Researcher: The target is the SOUL heme-binding protein from Rubritalea: MKRVTKWIVSGMGLLGLTLFATMTASAIEKPEFEQLVKDGKMEVRKYAKIHIVSTSMEQEGQRNSAFRKLANYIGKGNEKQQKIKMTAPVIVDHSQKKDKADGAKVTMSFVVPKKVVEAGIPEPTDPDVKLSVIEGGKYAVTSFMNSNSEKARQEAITELRAWIKEKGYKEKGEPSFAFYNPPWIPQALRTNEVWIEID

The starting nanobody, numbered sequentially along its chain, is: QVQLQESGGGLVQPGGSLRLSCAASGFTFSDYAFSWVRQAPGEGREWVSSIDDDGDITWYADSVKGRFTIARDNVKNTLYLLMDSLKSDDTAVYYCAKHDVPGYFDVTIYWGQGTQVTVSS

The two are predicted to dock like this:
């Protein structure tokens, strides 16, 4: 009768297929890295080149608008009208080494999935959305809670910079923030990071 | 108009199973992520599980991981929560929540009416 239960998929037939897809659902895709150092919550990671899709903000108060532009790109706002899976993290970069136009330029980026990179990244249809890369290299990384708290973000930067000095590393750029969870995940469960490139 | 209607709650013994459903209408179901949220008597709302728009990515609270399964059927416009190995601590009103994203820090949540789950011997 156990095999008859498998055949009784009336409640499990279509739901069973959905459940199988859901039960086999992968974790959200993230860039791969080599962990070079682990010291409590402080790490040094080596990343290969990361392909990103980005848009600029005049200020952080425009995060929702920037997010919507990127969400539209991965929805169907590209020349292939291709739906692209959401990845993690969402990266907020406060500076560009080669682009210092208007001072404190803020850039929001989504990571392009590996399969899309391999198949050819479709061009955005929105002129405010651009394809780019984060160059490979070494990054000092730490985690923090309360992604919406400016105090928490500044404390994380201060702690990471102190650790970088203690270890004798040299910073190569300004801090970036990496936000790993969508907004419907409770704050207490979110993973947030500060990244600083080092020599 | 957004409509969410939960069903499938009831009384069950510890170790038992239930399947909750949330029938959705008034919008394009497959465009949105969803959550299950529960509220025990005298307590605040507790997030249980979430699923992305096509069902590929799921999230679970630690308290339910391994026992509960979130699923969706984008043809029938229905969200599910399969609940196994139920415990008395799972007793709550369970709500379906639609997330009107894209705000990274701002999300509008539409709630259903809830369905009661009671786990008692």
């Amino acid at each position: 009768m156990k095999r008859v239960t498998k055949w009784i998929v009336s409640g499990m037939g279509l739901l069973g297929l959905t459940l199988f897809a859901t039960m086999t659902a992968s974790a959200i895709e993230k860039p791969e890295f080599e962990q070079l150092v682990k010291d409590g919550k402080m790490e040094v990671r080596k990343y290969a080149k990361i392909h990103i899709v980005s848009t600029s903000m005049e200020q952080e108060g425009q995060r929702n608008s920037a997010f919507r532009k990127l969400a539209n790109y991965i929805g169907k706002g590209n020349e292939k009208q291709q739906k692209i899976k959401m990845t993690a993290p969402v990266i907020v970069d406060h500076s560009q080494k080669k682009d210092k136009a208007d001072g404190a330029k803020v850039t929001m980026s989504f990571v392009v999935p590996k399969k899309v990179v391999e198949a050819g990244i479709p061009e955005p249809t929105d002129p405010d959305v651009k394809l780019s890369v984060i160059e490979g290299g070494k990054y000092a990384v730490t985690s923090f809670m309360n992604s919406n708290s400016e105090k928490a973000r500044q404390e994380a930067i201060t702690e990471l910079r102190a650790w970088i000095k203690e270890k004798g590393y040299k910073e190569k750029g300004e801090p970036s923030f990496a936000f790993y969870n969508p907004p419907w995940i409770p704050q207490a469960l979110r993973t947030n990071e500060v990244w600083i490139e080092i020599d | 108009q957004v409509q969410l209607q939960e069903s499938g709650g009831g009384l069950v013994q510890p170790g038992g199973s239930l399947r909750l459903s949330c029938a959705a209408s008034g919008f394009t179901f497959s465009d949105y992520a969803f959550s299950w949220v529960r509220q025990a008597p005298g307590e605040g709302r507790e997030w249980v599980s979430s699923i992305d728009d096509d069902g590929d990515i799921t999230w679970y609270a630690d308290s339910v991981k391994g026992r509960f399964t979130i699923a969706r059927d984008n043809v029938k416009n229905t969200l599910y929560l399969l609940m196994d190995s139920l415990k008395s601590d799972d007793t709550a009103v369970y709500y379906c929540a639609k997330h009107d994203v894209p705000g990274y820090f701002d999300v509008t949540i539409y709630w259903g009416q809830g369905t009661q789950v009671t786990v008692s011997s």

Modeller: All structures and effects on binding here are computed predictions, not measurements.

Researcher: The first round puts isoleucine in place of Pro102, a binder CDR3 residue that grazes target Phe67 and Arg68. Keep or toss, binding-wise?

Modeller: Keep; predicted binding improves, so Ile102 enters the parent sequence. Its backbone hydrogen-bonds to target Arg68, although binder Phe105 loses a backbone hydrogen bond to target Asn64. Removing proline's ring may let the loop settle more comfortably.

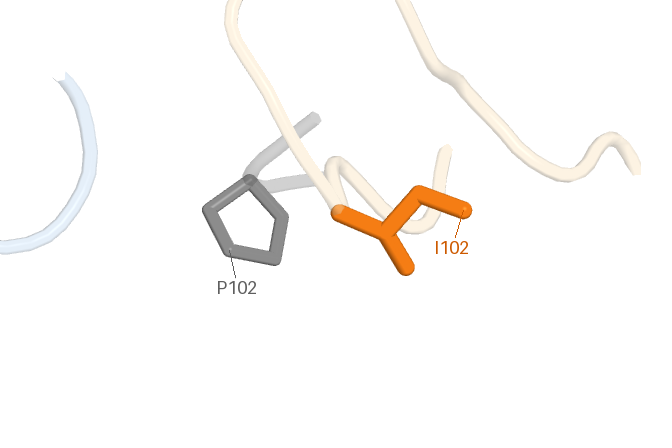
Isoleucine (orange) in place of Pro102 (gray), with the old binder laid onto the new pose and no target residue (blue in other close-ups) near enough to draw. The close-ups each come from a single predicted structure, whose polar contacts are dashed; the description keeps to bonds found in a majority of the models.

Researcher: Binder Phe105 rests against target Arg63 and Asn148. Would glycine in its place make a stronger or a weaker candidate?

Modeller: Much weaker, the prediction suggests. Gly105 only brushes target Pro183 and Arg190, and the binder shifts position. The aromatic ring probably anchors CDR3, so phenylalanine stays.

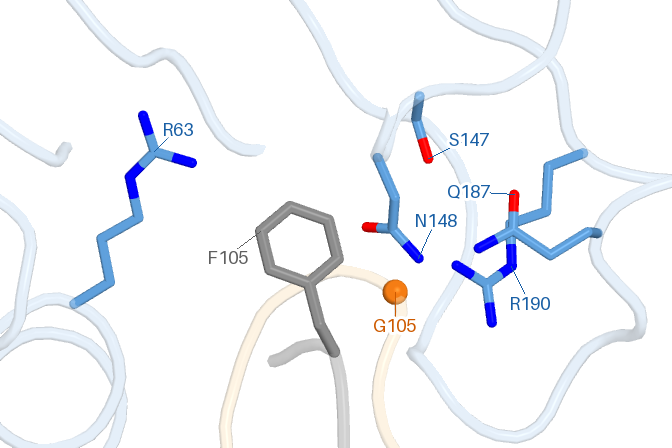
Glycine in place of Phe105, with target Arg63, Ser147, Asn148 and Arg190.

Researcher: In the binder's CDR2, Ser50 skims target Trp184 and Ile185, while Trp59 presses against both and Pro182. With tryptophan in place of Ser50 and serine in place of Trp59, which direction would binding move?

Modeller: Sharply downward, by prediction, and both mutations are dropped. No reliable binding arrangement emerges. Crowding at 50 or losing the ring at 59 could be responsible, but this pair cannot separate them.

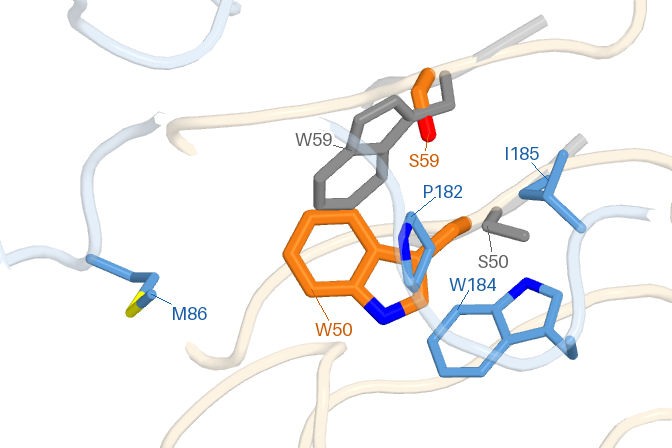
Tryptophan in place of Ser50 and serine in place of Trp59, with target Met86, Pro182, Trp184 and Ile185.

Researcher: Gly103 in CDR3 lightly touches target Asn64, Phe67 and Pro183. How does a variant with methionine in its place bind, compared with the parent sequence?

Modeller: It is predicted to bind far more weakly, so glycine stays. Met103 meets target Met57 and Asn64, but the binder moves. Its Tyr104 leaves target Phe67 and Val90, and its Phe105 trades target Arg63 for Val90. The added side chain seems to displace its aromatic neighbours.

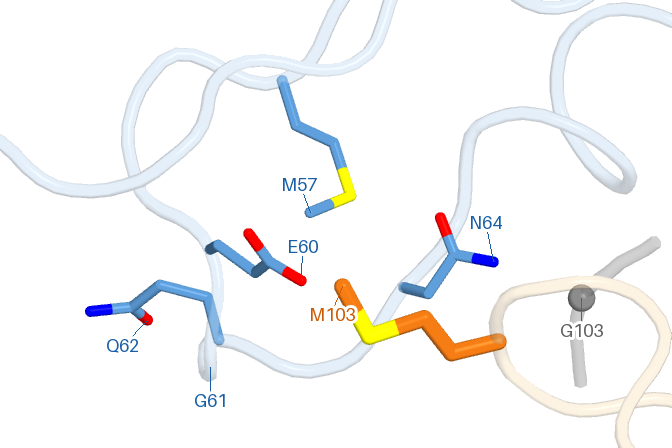
Methionine in place of Gly103, the old binder laid onto the new pose, with target Met57, Glu60 and Asn64.

Researcher: Val101 in CDR3 sits against target Pro183 and Trp184. Would a variant with glycine in its place outcompete the parent sequence?

Modeller: No, it is expected to lose heavily, and valine stays. The variant cannot be placed with confidence. Glycine probably both removes a hydrophobic contact and loosens the loop.

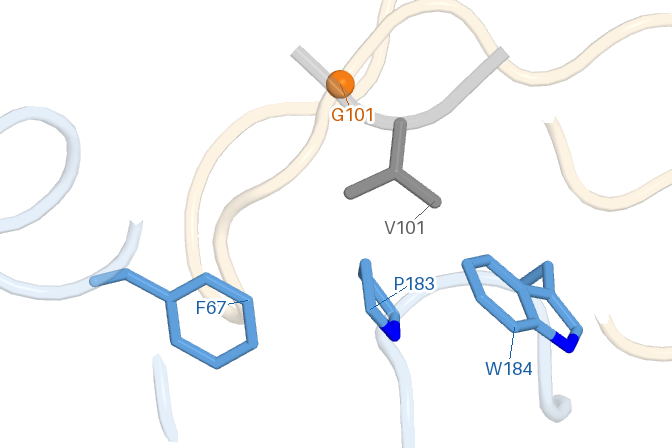
Glycine in place of Val101, with target Phe67, Pro183 and Trp184.

Researcher: Asp56 in CDR2 lies against target Lys85, forming a salt bridge, and shares a backbone hydrogen bond with target Ser26. Serine in place of Asp56: keep or toss?

Modeller: Either; predicted binding is essentially unaffected, and the parent sequence stands. Serine preserves the backbone bond and hydrogen-bonds to Lys85. The charge may be dispensable because binder Asp52 and Asp54 also pair with that lysine.

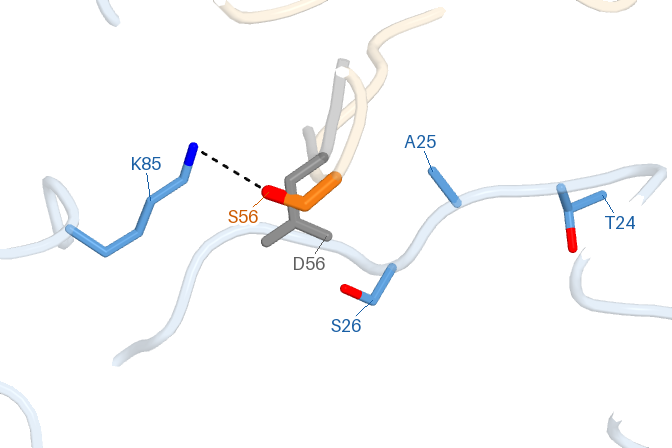
Serine in place of Asp56, with target Ala25, Ser26 and Lys85.

Researcher: Would leucine in place of binder Ser50, which only skims target Trp184 and Ile185, give a stronger or a weaker candidate?

Modeller: Weaker, as modelled, so serine stays. Leucine contacts both residues and target Pro186, but the binder repositions. Despite other new contacts, its framework Trp47 loses target Ile185, and its Trp59 loses target Pro182 and Trp184. Bulk here apparently unseats the binder's tryptophans.

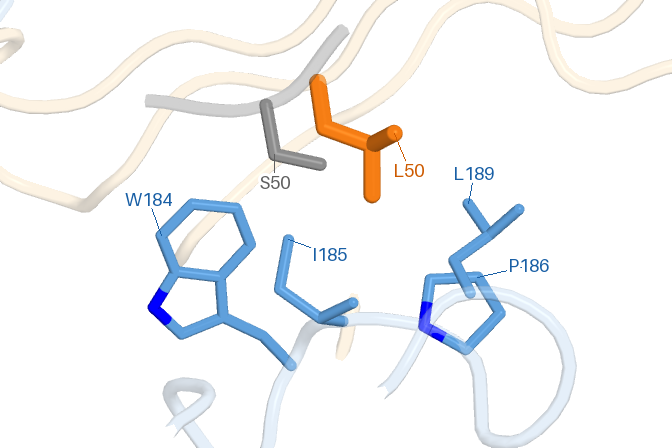
Leucine in place of Ser50, with target Trp184, Ile185, Pro186 and Leu189.

Researcher: Ala33 in CDR1 contacts target Trp184. If the parent sequence acquires phenylalanine in its place, which way would binding move?

Modeller: Downward, the prediction says, so alanine stays. Phe33 reaches target Met86 as well as Trp184, and binder Ser50 and Thr58 gain hydrogen bonds. However, binder Trp59 loses target Ile185, and binder Val101 loses target Pro183. Those losses may outweigh the gains.

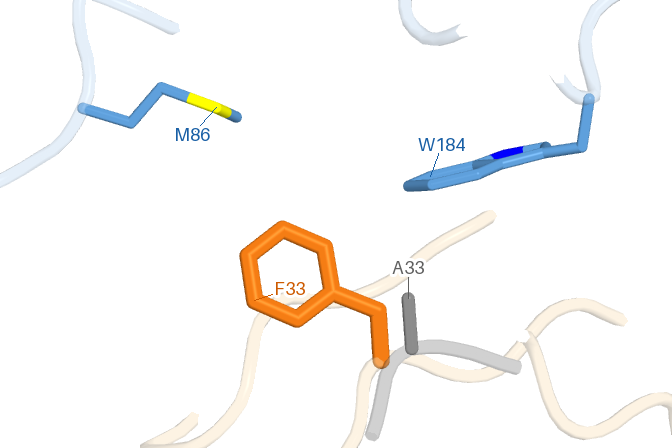
Phenylalanine in place of Ala33, with target Met86 and Trp184.

Researcher: Binder Asp56 engages target Ser26 and Lys85, while Val107 in CDR3 grazes target Pro183. How does binding compare with glutamate in place of Asp56 and isoleucine in place of Val107?

Modeller: The variant is predicted to bind more tightly, and both mutations join the parent sequence. Glu56 lies against Lys85 without the salt bridge, while Ile107 nestles against target Pro183 and Trp184. Fuller hydrophobic contact is a plausible reason, but neither mutation can be credited alone.

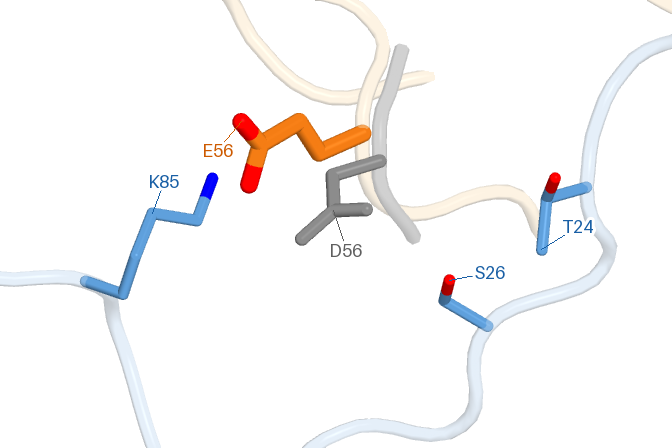
Glutamate in place of Asp56, with target Thr24, Ser26 and Lys85.

Researcher: Asp52 in CDR2 forms a salt bridge with target Lys85, and binder Gly103 brushes target Asn64, Phe67 and Pro183. Would a variant with lysine in place of Asp52 and alanine in place of Gly103 outcompete the parent sequence?

Modeller: No, it is expected to lose by a wide margin, and neither is kept. No dependable complex is predicted. Lysine could repel Lys85, and alanine could strain CDR3, but their effects are entangled.

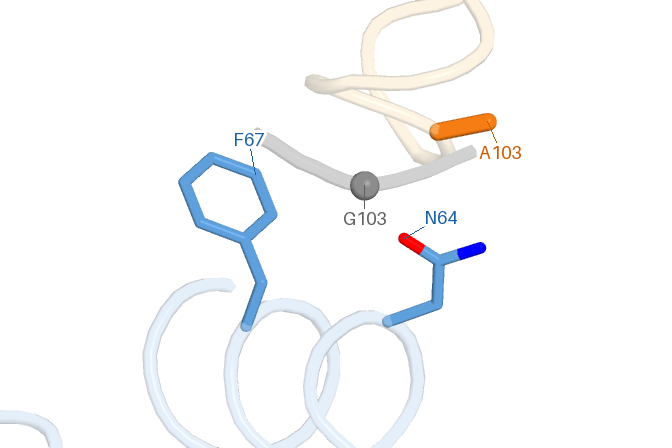
Alanine in place of Gly103, the variant laid onto the earlier pose, with target Asn64 and Phe67.

Researcher: Binder Ile102 bonds through its backbone to target Arg68, next to Gly103 and its light contacts. Proline in place of Ile102 with alanine in place of Gly103: keep or toss?

Modeller: Toss; predicted binding worsens greatly, and the binder's placement becomes uncertain. The starting design accommodates proline, and alanine features in both this round and the previous one. That casts suspicion on alanine without isolating it.

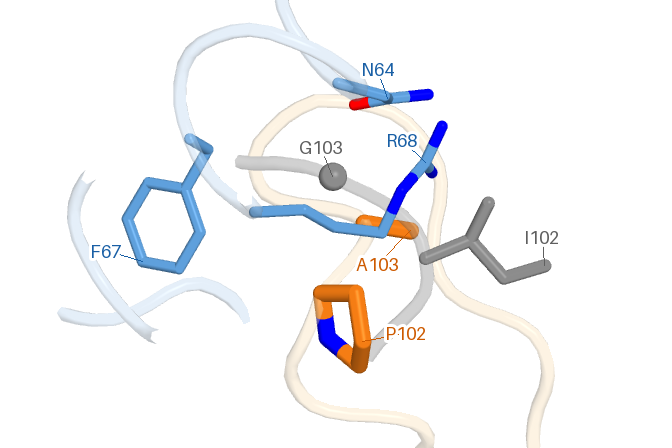
Proline in place of Ile102 and alanine in place of Gly103, with target Asn64, Phe67 and Arg68.

Researcher: Binder Phe105 now sits among target Arg63, Ser147, Asn148 and Phe179. Would tryptophan in its place make a stronger or a weaker candidate?

Modeller: Stronger, by prediction, and it joins the parent sequence. Trp105 keeps those contacts and adds a hydrogen bond to Ser147. An aromatic ring carrying a hydrogen-bond donor probably suits this partly polar patch.

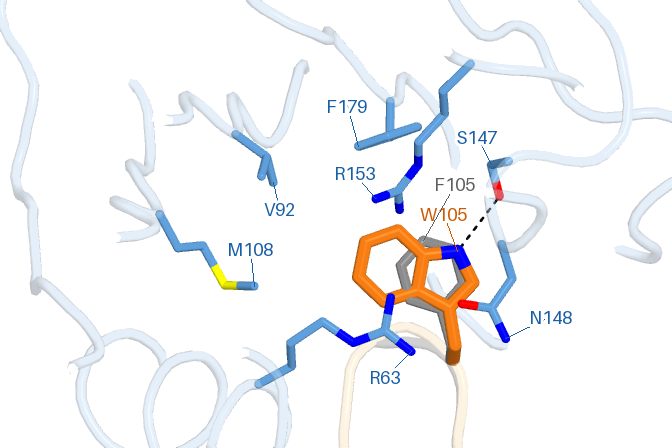
Tryptophan in place of Phe105, with target Arg63, Ser147, Asn148 and Phe179.

Researcher: Ile57 in CDR2 leans on target Ile28 and Lys85. With methionine in its place, where would binding move?

Modeller: Probably nowhere; predicted binding stays flat, and isoleucine remains. Methionine keeps Ile28 and trades Lys85 for target Met86, while binder Ile107 gains contact with target Trp184. Either hydrophobic side chain seems adequate.

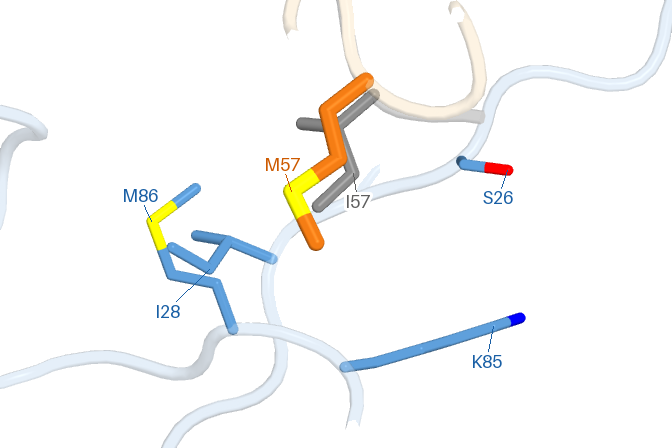
Methionine in place of Ile57, with target Ile28, Lys85 and Met86.

Researcher: Binder Glu56 rests on target Lys85 and, in the current parent sequence, shares a backbone hydrogen bond with target Ser26. How does glutamine in its place compare?

Modeller: It is predicted to bind about as well, and glutamate stays. Gln56 makes only glancing contact with target Ala25, Ser26 and Lys85, again suggesting that charge matters little here.

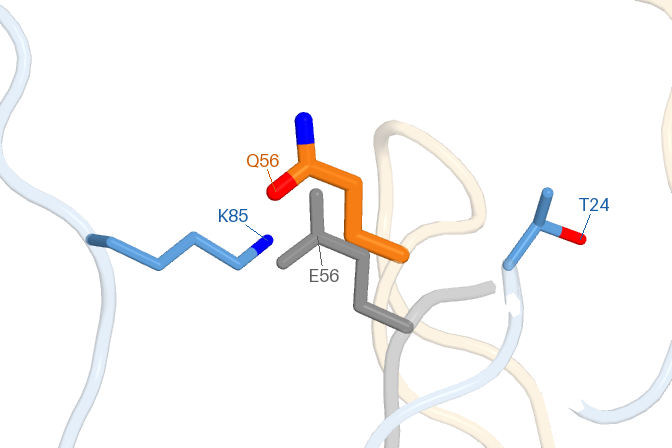
Glutamine in place of Glu56, with target Thr24 and Lys85.

Researcher: Binder Ser50 skims target Trp184 and Ile185, and binder Ile57 contacts target Ile28 and Lys85. Would a variant with arginine in place of Ser50 and tryptophan in place of Ile57 outcompete the parent sequence?

Modeller: No, it is predicted to fall far behind, so both are dropped. There is no trustworthy arrangement from which to read contacts. Crowding at 50 would fit the leucine and tryptophan rounds, though Trp57 may contribute.

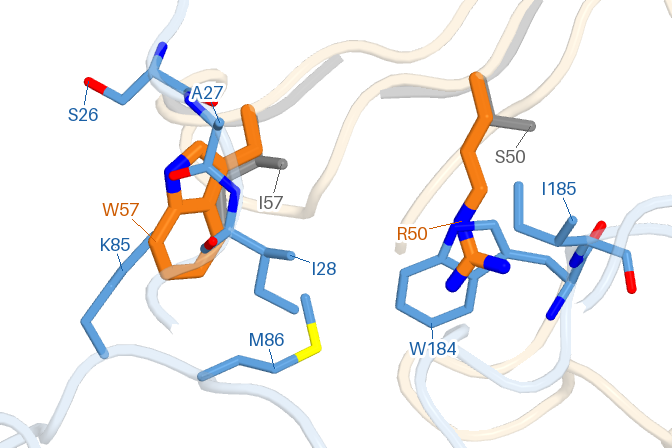
Arginine in place of Ser50 and tryptophan in place of Ile57, the variant laid onto the earlier pose, with target Ile28, Lys85, Trp184 and Ile185.

Researcher: Which design is best overall?

Modeller: The one carrying Glu56, Ile102, Trp105 and Ile107. It has a confidently modelled interface and is predicted to bind far better than the start: QVQLQESGGGLVQPGGSLRLSCAASGFTFSDYAFSWVRQAPGEGREWVSSIDDDGEITWYADSVKGRFTIARDNVKNTLYLLMDSLKSDDTAVYYCAKHDVIGYWDITIYWGQGTQVTVSS

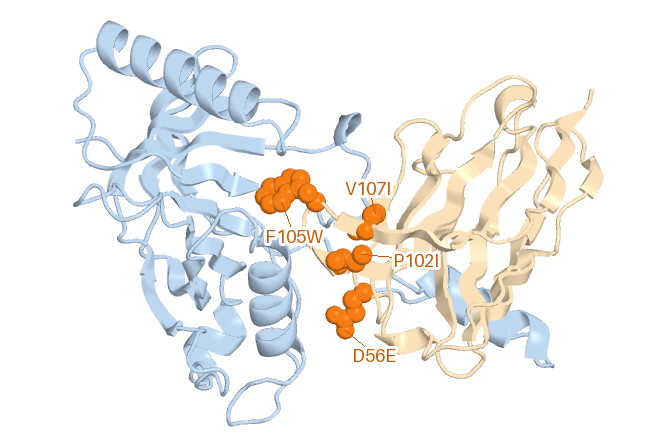
The final complex, with the target pale blue, the binder pale orange and side chains that differ from the start as orange spheres.

Researcher: What does this target want from a binder?

Modeller: The predictions favor hydrophobic cover over target Pro182 to Pro186, especially Trp184, supplied by binder Ala33, Trp47, Trp59, His99, Val101 and Ile107. In CDR3, they favor isoleucine over proline at 102, Tyr104 seated against target Phe67 and Val90, and an aromatic at 105, preferably tryptophan reaching target Ser147.

In CDR2, the favored design keeps aspartates at 52 to 54 facing target Lys83 and Lys85. Position 56 tolerates several polar side chains, and 57 takes isoleucine or methionine.

The predictions argue against bulk at binder positions 33, 50 and 103, and against glycine at 101 or 105. Extra contacts appear not to pay when they dislodge the aromatic side chains already seated on the target.